A proline set in a helix, with strands and loops around it, marks the site on archaeal adenosylmethionine decarboxylase against which an antibody Fv was designed. All structures and outcomes below came from a structural model, and they are plausible predictions that have not been tested. Residues are numbered sequentially along each chain.

Target: MNIKYLYAKLNGCRPDKLADEKVLVRLLDDISSEINVHVVKRMSHYYGPGVSVVFLLAESHISVHTWPELGFADFEIVSCTGNSDVNKGLEMAAKALGATKVDKQISEYKQNVPVINIRKRRESKI

Starting design: VH: EVQLQQSGPVLVKPGASVKISCKASGYTFTRYLIHWVRQSNGKSLEWIGRINTDSGDTSYKHNFKDKASLTVDKSSSTAYMELHSLTSEDSAVYYCARLYFEYWGQGTTLTVSS VL: QAVVTQESALTTSPGETVTLTCRSSTGAVTREHLANWVQEKPDHLFTGLIAGTDYRLPGVPARFSGSLIGDKAALTITGAQTEDEAIYFCALLYDDHWVFGGGTKLTVL

A model of the two together, with the target as the first chain:
């Protein structure tokens, strides 16, 4: 199993987008759908004017933290699914937030991790 | 309606300290940071600093770092600026302004006179 | 120390398009400078118009727009009105602090 880590600093972002909790939650939902990751739990906090949004994925996460007063966002995707296009996720975030400069770093580690049967647990709760 | 109501004019002698208040109404105070800006002799504006009204985190222009101290009282939705070791060069109109400089207080005239 | 420079005065007529500029002593103005535009009317009535280069603040008339033109930030008033006679300040962000320009007096005749 390959674990991909994407870290990015988004600069020159639109302050109105960075301060909008609903826009940021929707952005992470759209990214999660596009890169085919399963969202387990959504958490967000508005601490004014900045926002933090963290999505718990199956054994990983996606997050954004914003500083509207500086036009800046800190964006992270960690994915264990192997086929996830983390670059597409970043492209979507940069476009949605109007970033004019993106400083990214991608790391990939190979790890033997047992498959967790999360689907069966969710079905039993339905 | 958003309002920033500042304390009244102040006349003091050199060496004094003063505390200027900025009471916010018409919005959730902790959702928007507050800037402090001064205007000397009706000329250009000088940014002094800003405060995050939720965390209390501050940032100051370098030349104001030892001159100004910014605080907030969340329970009264009030931001404060304390000015120290005043000189005649500090005579100005002082403003508070919200996050995007969209709303401003009415100004507080400070006169430092020997 | 960065210096922010604006035209000292401009004159226009009702219905005309006028552009005010904002220049940085450190080089080209970019979106990272988060150019803000503020209007001062008589009796120290300050109102924000534009934040983050081009974000028109709520309640600001559509005739006001912000942009980058060449190496400068710009405020454009498309179809100036007599009530637009005012002093206009720009502010640029440098890391974590703001620097205001000297202001432009706009006269609408």
């Amino acid at each position: 199993m390959n674990i991909k880590y994407l870290y990015a600093k988004l600069n020159g972002c639109r302050p109105d987008k960075l301060a909008d909790e609903k826009v940021l939650v929707r952005l992470l939902d759209d990214i999660s759908s596009e890169i085919n990751v399963h969202v387990v739990k959504r958490m967000s906090h508005y601490y004014g004017p900045g926002v933090s949004v963290v999505f718990l994925l199956a054994e990983s996460h996606i997050s954004v933290h914003t500083w509207p007063e500086l036009g800046f966002a800190d964006f992270e995707i960690v994915s264990c699914t192997g086929n996830s296009d983390v670059n597409k996720g970043l492209e979507m975030a940069a476009k949605a937030l109007g970033a004019t400069k993106v400083d990214k770093q991608i790391s990939e580690y190979k790890q033997n991790v047992p498959v967790i049967n999360i689907r069966k647990r969710r079905e039993s709760k339905i | 309606e958003v309002q920033l109501q500042q304390s009244g004019p102040v006349l003091v002698k050199p060496g004094a300290s003063v505390k200027i208040s900025c009471k916010a109404s018409g919005y959730t105070f902790t959702r928007y940071l507050i800037h402090w800006v001064r205007q000397s002799n009706g000329k250009s504006l000088e940014w002094i600093g800003r405060i995050n009204t939720d965390s209390g985190d501050t940032s100051y222009k370098h030349n104001f770092k030892d001159k100004a101290s910014l605080t907030v009282d969340k329970s009264s939705s009030t931001a404060y600026m304390e000015l120290h070791s005043l000189t005649s060069e500090d005579s100005a109109v002082y403003y508070c302004a919200r996050l995007y400089f969209e709303y401003w207080g009415q100004g507080t005239t400070l006169t430092v006179s020997s | 120390q960065a210096v922010v420079t604006q035209e000292s005065a401009l004159t226009t007529s009702p219905g005309e398009t006028v552009t005010l500029t904002c220049r940085s002593s450190t080089g080209a103005v970019t979106r990272e400078h988060l150019a803000n535009w503020v209007q001062e009317k008589p009796d120290h009535l300050f109102t924000g118009l534009i934040a983050g280069t081009d974000y028109r603040l709520p309640g600001v008339p559509a005739r006001f727009s912000g942009s980058l033109i060449g190496d400068k930030a710009a405020l454009t008033i498309t179809g100036a009105q007599t009530e637009d006679e005012a002093i206009y300040f720009c502010a640029l962000l440098y890391d974590d602090h703001w620097v205001f320009g000297g202001g432009t007096k706009l006269t609408v005749l």

The first variant combined VH Y100T with VL R31V and E32G, and its predicted binding was much weaker than that of the starting design. VH Y100 had rested against target P15 and hydrogen-bonded to its backbone, while VL R31 and E32 had lain against target T100 and N11. All three replacements were shorter, which probably removed support from several places at once. The model could not place the variant reliably, so its new contacts were unknown.

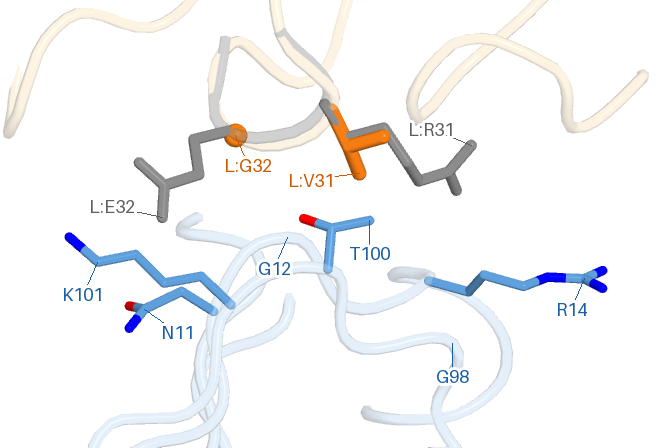
VL R31V and E32G near target N11, T100 and K101, overlaid on the earlier pose, with old side chains in gray, new ones in orange and target residues in blue. The close-ups each come from a single predicted structure, whose polar contacts are dashed; the text counts only contacts that most of the models share.

VH N52D with VL Y55F and L93K also gave far weaker predicted binding, with no dependable pose. VH N52 had hydrogen-bonded to the backbone of target G48, VL Y55 had contacted target D16, and VL L93 had met target L70. Aspartate lacks asparagine's amide donor, phenylalanine lacks the hydroxyl, and lysine would bring charge to a leucine pair. Any of these could have contributed.

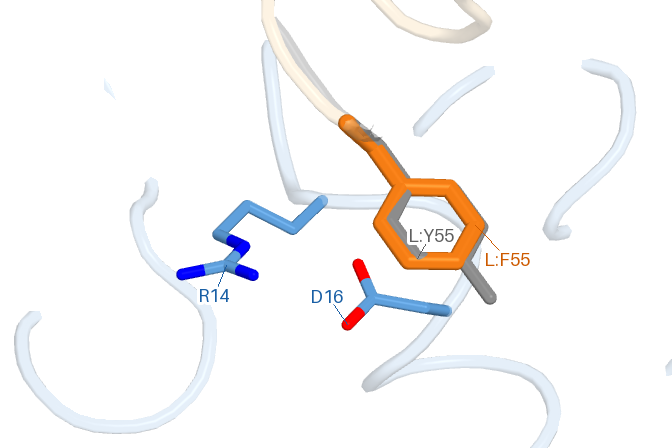
VL Y55F near target R14 and D16, overlaid on the earlier pose.

With VH Y100K, VL L34V and VL W98R, predicted binding was again much weaker. The changes removed the ring beside target P15, shortened the leucine covering target L70 and G71, and replaced a tryptophan that only grazed target E69. The binding position was left uncertain, but lost hydrophobic packing was a plausible cause.

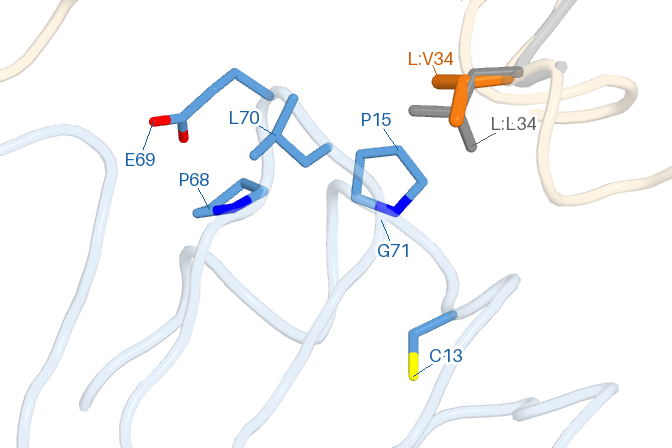
VL L34V near target L70 and G71, overlaid on the earlier pose.

VH Y100T and VL E32G were next paired with VL R31K, and modelled binding was far weaker than for the running best, still the starting design. Lysine preserved the charge and much of the reach of the arginine beside target T100. This did not restore a reliable pose, which cast suspicion on the other two changes without separating them.

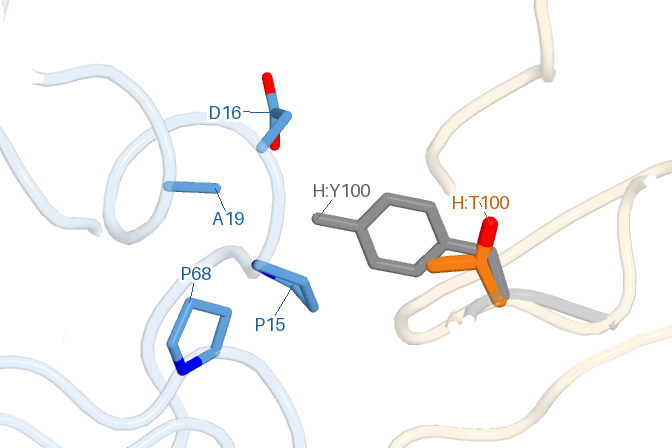
VH Y100T near target P15 and P68, overlaid on the earlier pose.

VL L34R with L93E made predicted binding much weaker. Both leucines had lain against target L70, and the model found no convincing arrangement once they were replaced. Charged groups are costly to bury, so arginine and glutamate were probably poor partners for this nonpolar side chain.

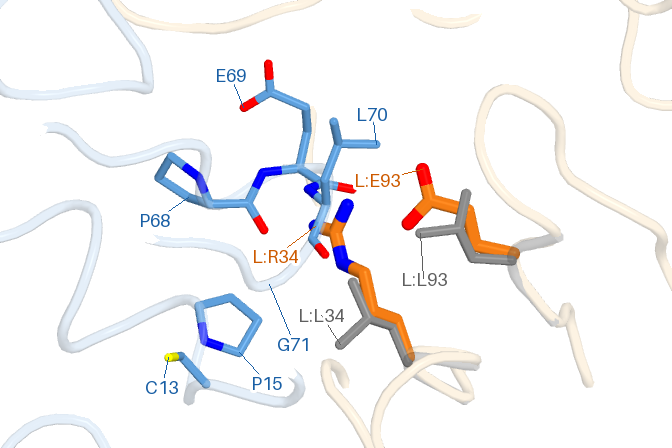
VL L34R and L93E around target L70 and G71, overlaid on the earlier pose.

A variant carrying VH Y100T, VH E102D and VL R31V was predicted to bind far more weakly, and its pose was unresolved. VH E102 had made no consistent contact with the target, whereas the other two positions had met target P15 and T100. VL E32 was intact here, so its loss could not account for every setback involving VH Y100T.

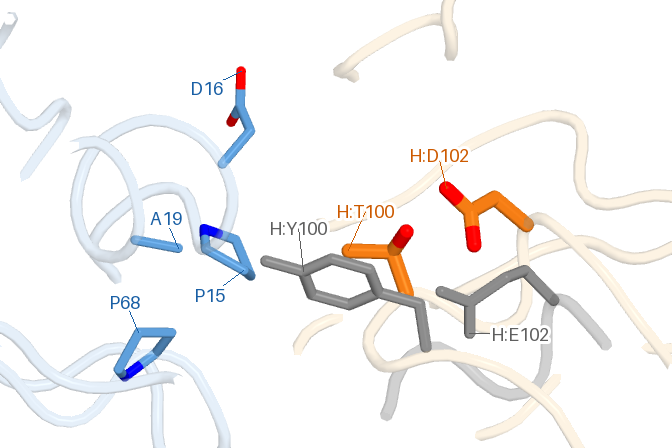
VH Y100T and E102D, shown with target P15, D16, A19 and P68.

For VL R31D with L93W, computed binding was much weaker. Aspartate shortened the side chain beside target T100 and reversed its charge. Tryptophan kept a hydrophobic group near target L70 but may have been too bulky. Without a trustworthy pose, neither explanation could be checked.

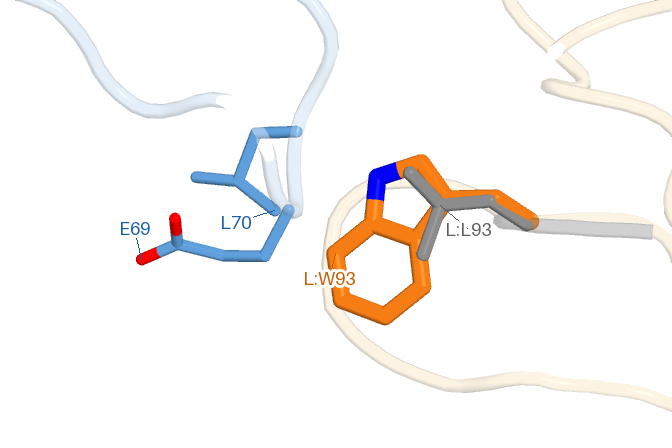
VL L93W near target E69 and L70, overlaid on the earlier pose.

VH R31Y with D54N likewise produced much weaker predicted binding and no settled pose. VH R31 had lain against target Y46 and made a backbone hydrogen bond to it, while VH D54 had only brushed target Y47. A rigid ring may have fitted less well than the flexible arginine, although the contacts did not establish a cause.

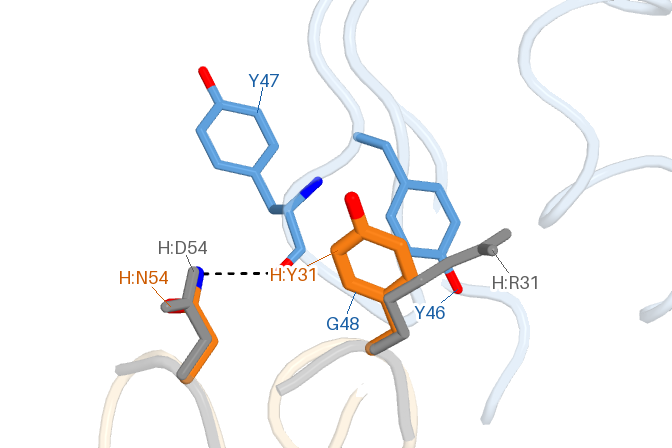
VH R31Y and D54N, shown with target Y46, Y47 and G48.

VH L99T, VH Y100F and VL Y55W together made predicted binding much stronger, and this variant became the running best. VH F100 gave up the hydrogen bond to target P15 but packed against both P15 and P68. VL W55 kept the contact with target D16 and also reached P15. VH T99 stayed against target P49 and no longer contacted E69. Aromatic faces stack well on proline rings, so fuller coverage of the prolines was a likely source of the gain, though no change was tested alone.

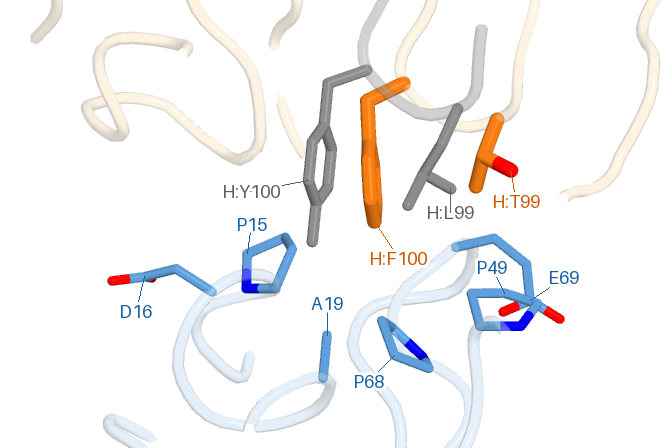
VH Y100F and L99T near target P15, P49, P68 and E69.

Adding VH N52V and VL D96E gave stronger predicted binding, and both were carried forward. VH N52 had only skimmed target G48 in the running best, so valine had no steady hydrogen bond to forfeit, and it made light contact with Y47 and G48. At VL 96, a marginal contact with target L70 became a packing contact. The extra methylene of glutamate probably supplied the reach.

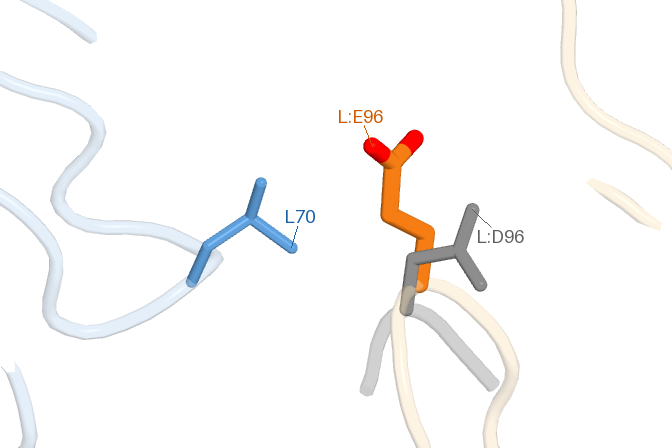
VL D96E beside target L70.

VH T99L and VL W55Y restored two starting residues, and predicted binding was weaker than for the running best. Leucine regained target E69, and VH R31 recovered its backbone hydrogen bond to target Y46, but VL Y55 lost contact with target P15. Because VH F100 was present throughout, at least one of VH T99 and VL W55 appeared to contribute in its own right. Both were retained.

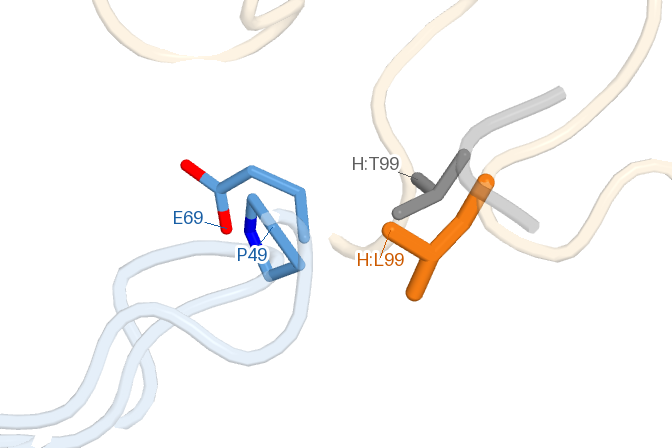
VH T99L near target P49 and E69.

When VH Y32F and VL G52R were introduced, predicted binding became far weaker and the model lost a well-defined pose. The original residues had made only faint contacts, with target G48 and P15 respectively. Phenylalanine removed just a hydroxyl, whereas arginine added a long, charged side chain where there had been none. Crowding near P15 was therefore the more likely explanation.

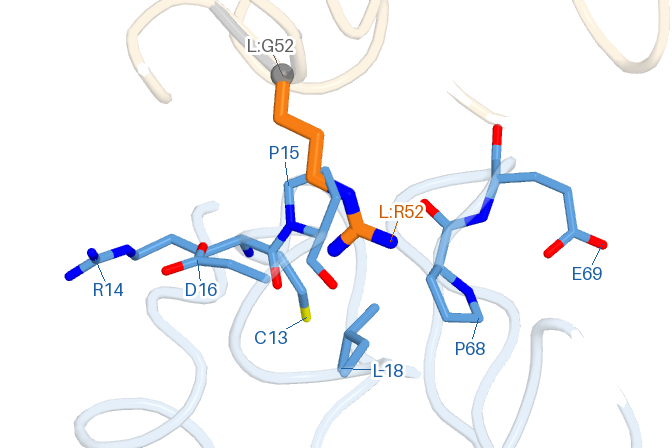
VL G52R near target R14, P15 and D16, overlaid on the earlier pose.

The combination of VH Y32S, VH D54Y and VL W98Q had stronger predicted binding and became the running best. Where aspartate had scarcely reached target Y47, VH Y54 packed against H45 and Y47 and hydrogen-bonded to H45. VH S32 lightly touched target G48 and P49, and VH T30 gained a hydrogen bond between its backbone and that of G48, perhaps because the smaller serine let the loop settle closer. VL Q98 made no lasting contact. The tyrosine offered the clearest explanation, but its effect was not isolated.

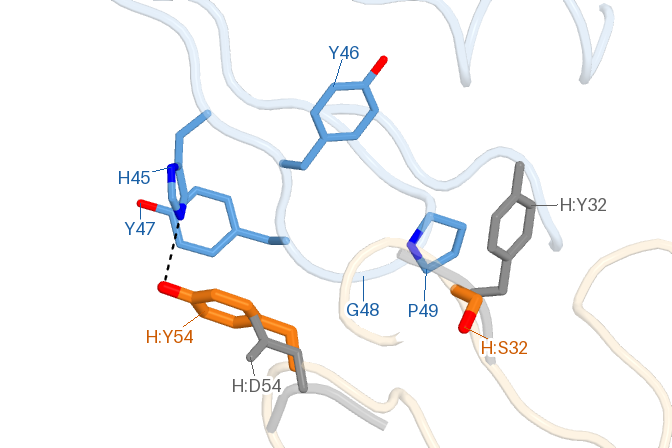
VH D54Y and Y32S along target H45, Y46, Y47, G48 and P49.

VH S32V with VL G52D was predicted to bind much more weakly, and could not be positioned with confidence. The serine had sat lightly against target G48 and P49, and the glycine against target P15. Branched valine may have disturbed its loop, while aspartate would add bulk and charge near target D16. As with VL G52R, the result suggested little room at this glycine, though both changes to it had been accompanied by a change at VH 32.

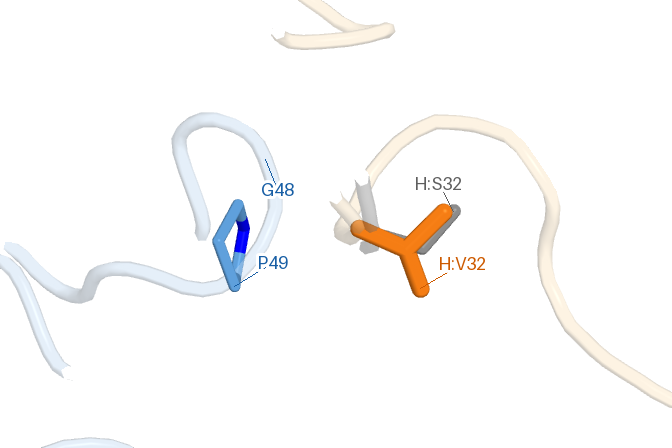
VH S32V near target G48 and P49, overlaid on the earlier pose.

The overall best design carried VH Y32S, N52V, D54Y, L99T and Y100F, with VL Y55W, D96E and W98Q. Its predicted binding was much stronger than that of the starting design, and its interface was modelled with confidence.

Final design: VH: EVQLQQSGPVLVKPGASVKISCKASGYTFTRSLIHWVRQSNGKSLEWIGRIVTYSGDTSYKHNFKDKASLTVDKSSSTAYMELHSLTSEDSAVYYCARTFFEYWGQGTTLTVSS VL: QAVVTQESALTTSPGETVTLTCRSSTGAVTREHLANWVQEKPDHLFTGLIAGTDWRLPGVPARFSGSLIGDKAALTITGAQTEDEAIYFCALLYDEHQVFGGGTKLTVL

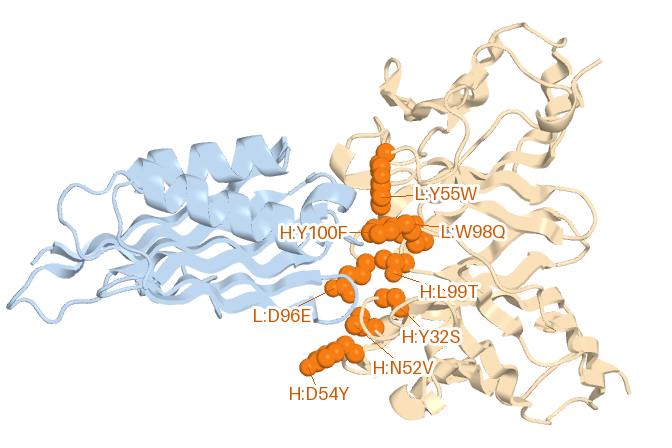
The whole final complex, with the target in pale blue, the binder in pale orange and side chains that differ from the start as orange spheres.

Taken together, the predictions favored aromatic side chains around target P15, with phenylalanine at VH 100 also meeting P68 and tryptophan at VL 55 also meeting D16. At target L70 they favored leucines at VL 34 and 93, supplemented by glutamate at VL 96. Along target H45 to P49, the preferred design used tyrosine at VH 54, arginine at VH 31, the backbone of VH T30, and VH L33 and T99 against P49. The long side chains of VL R31 and E32 covered target T100, N11 and K101. The predictions disfavored variants that removed the ring at VH 100, altered the charge or size of VL L34 or L93, or added a charged side chain at VL G52. Because every variant combined changes, these preferences for individual positions remained inferences.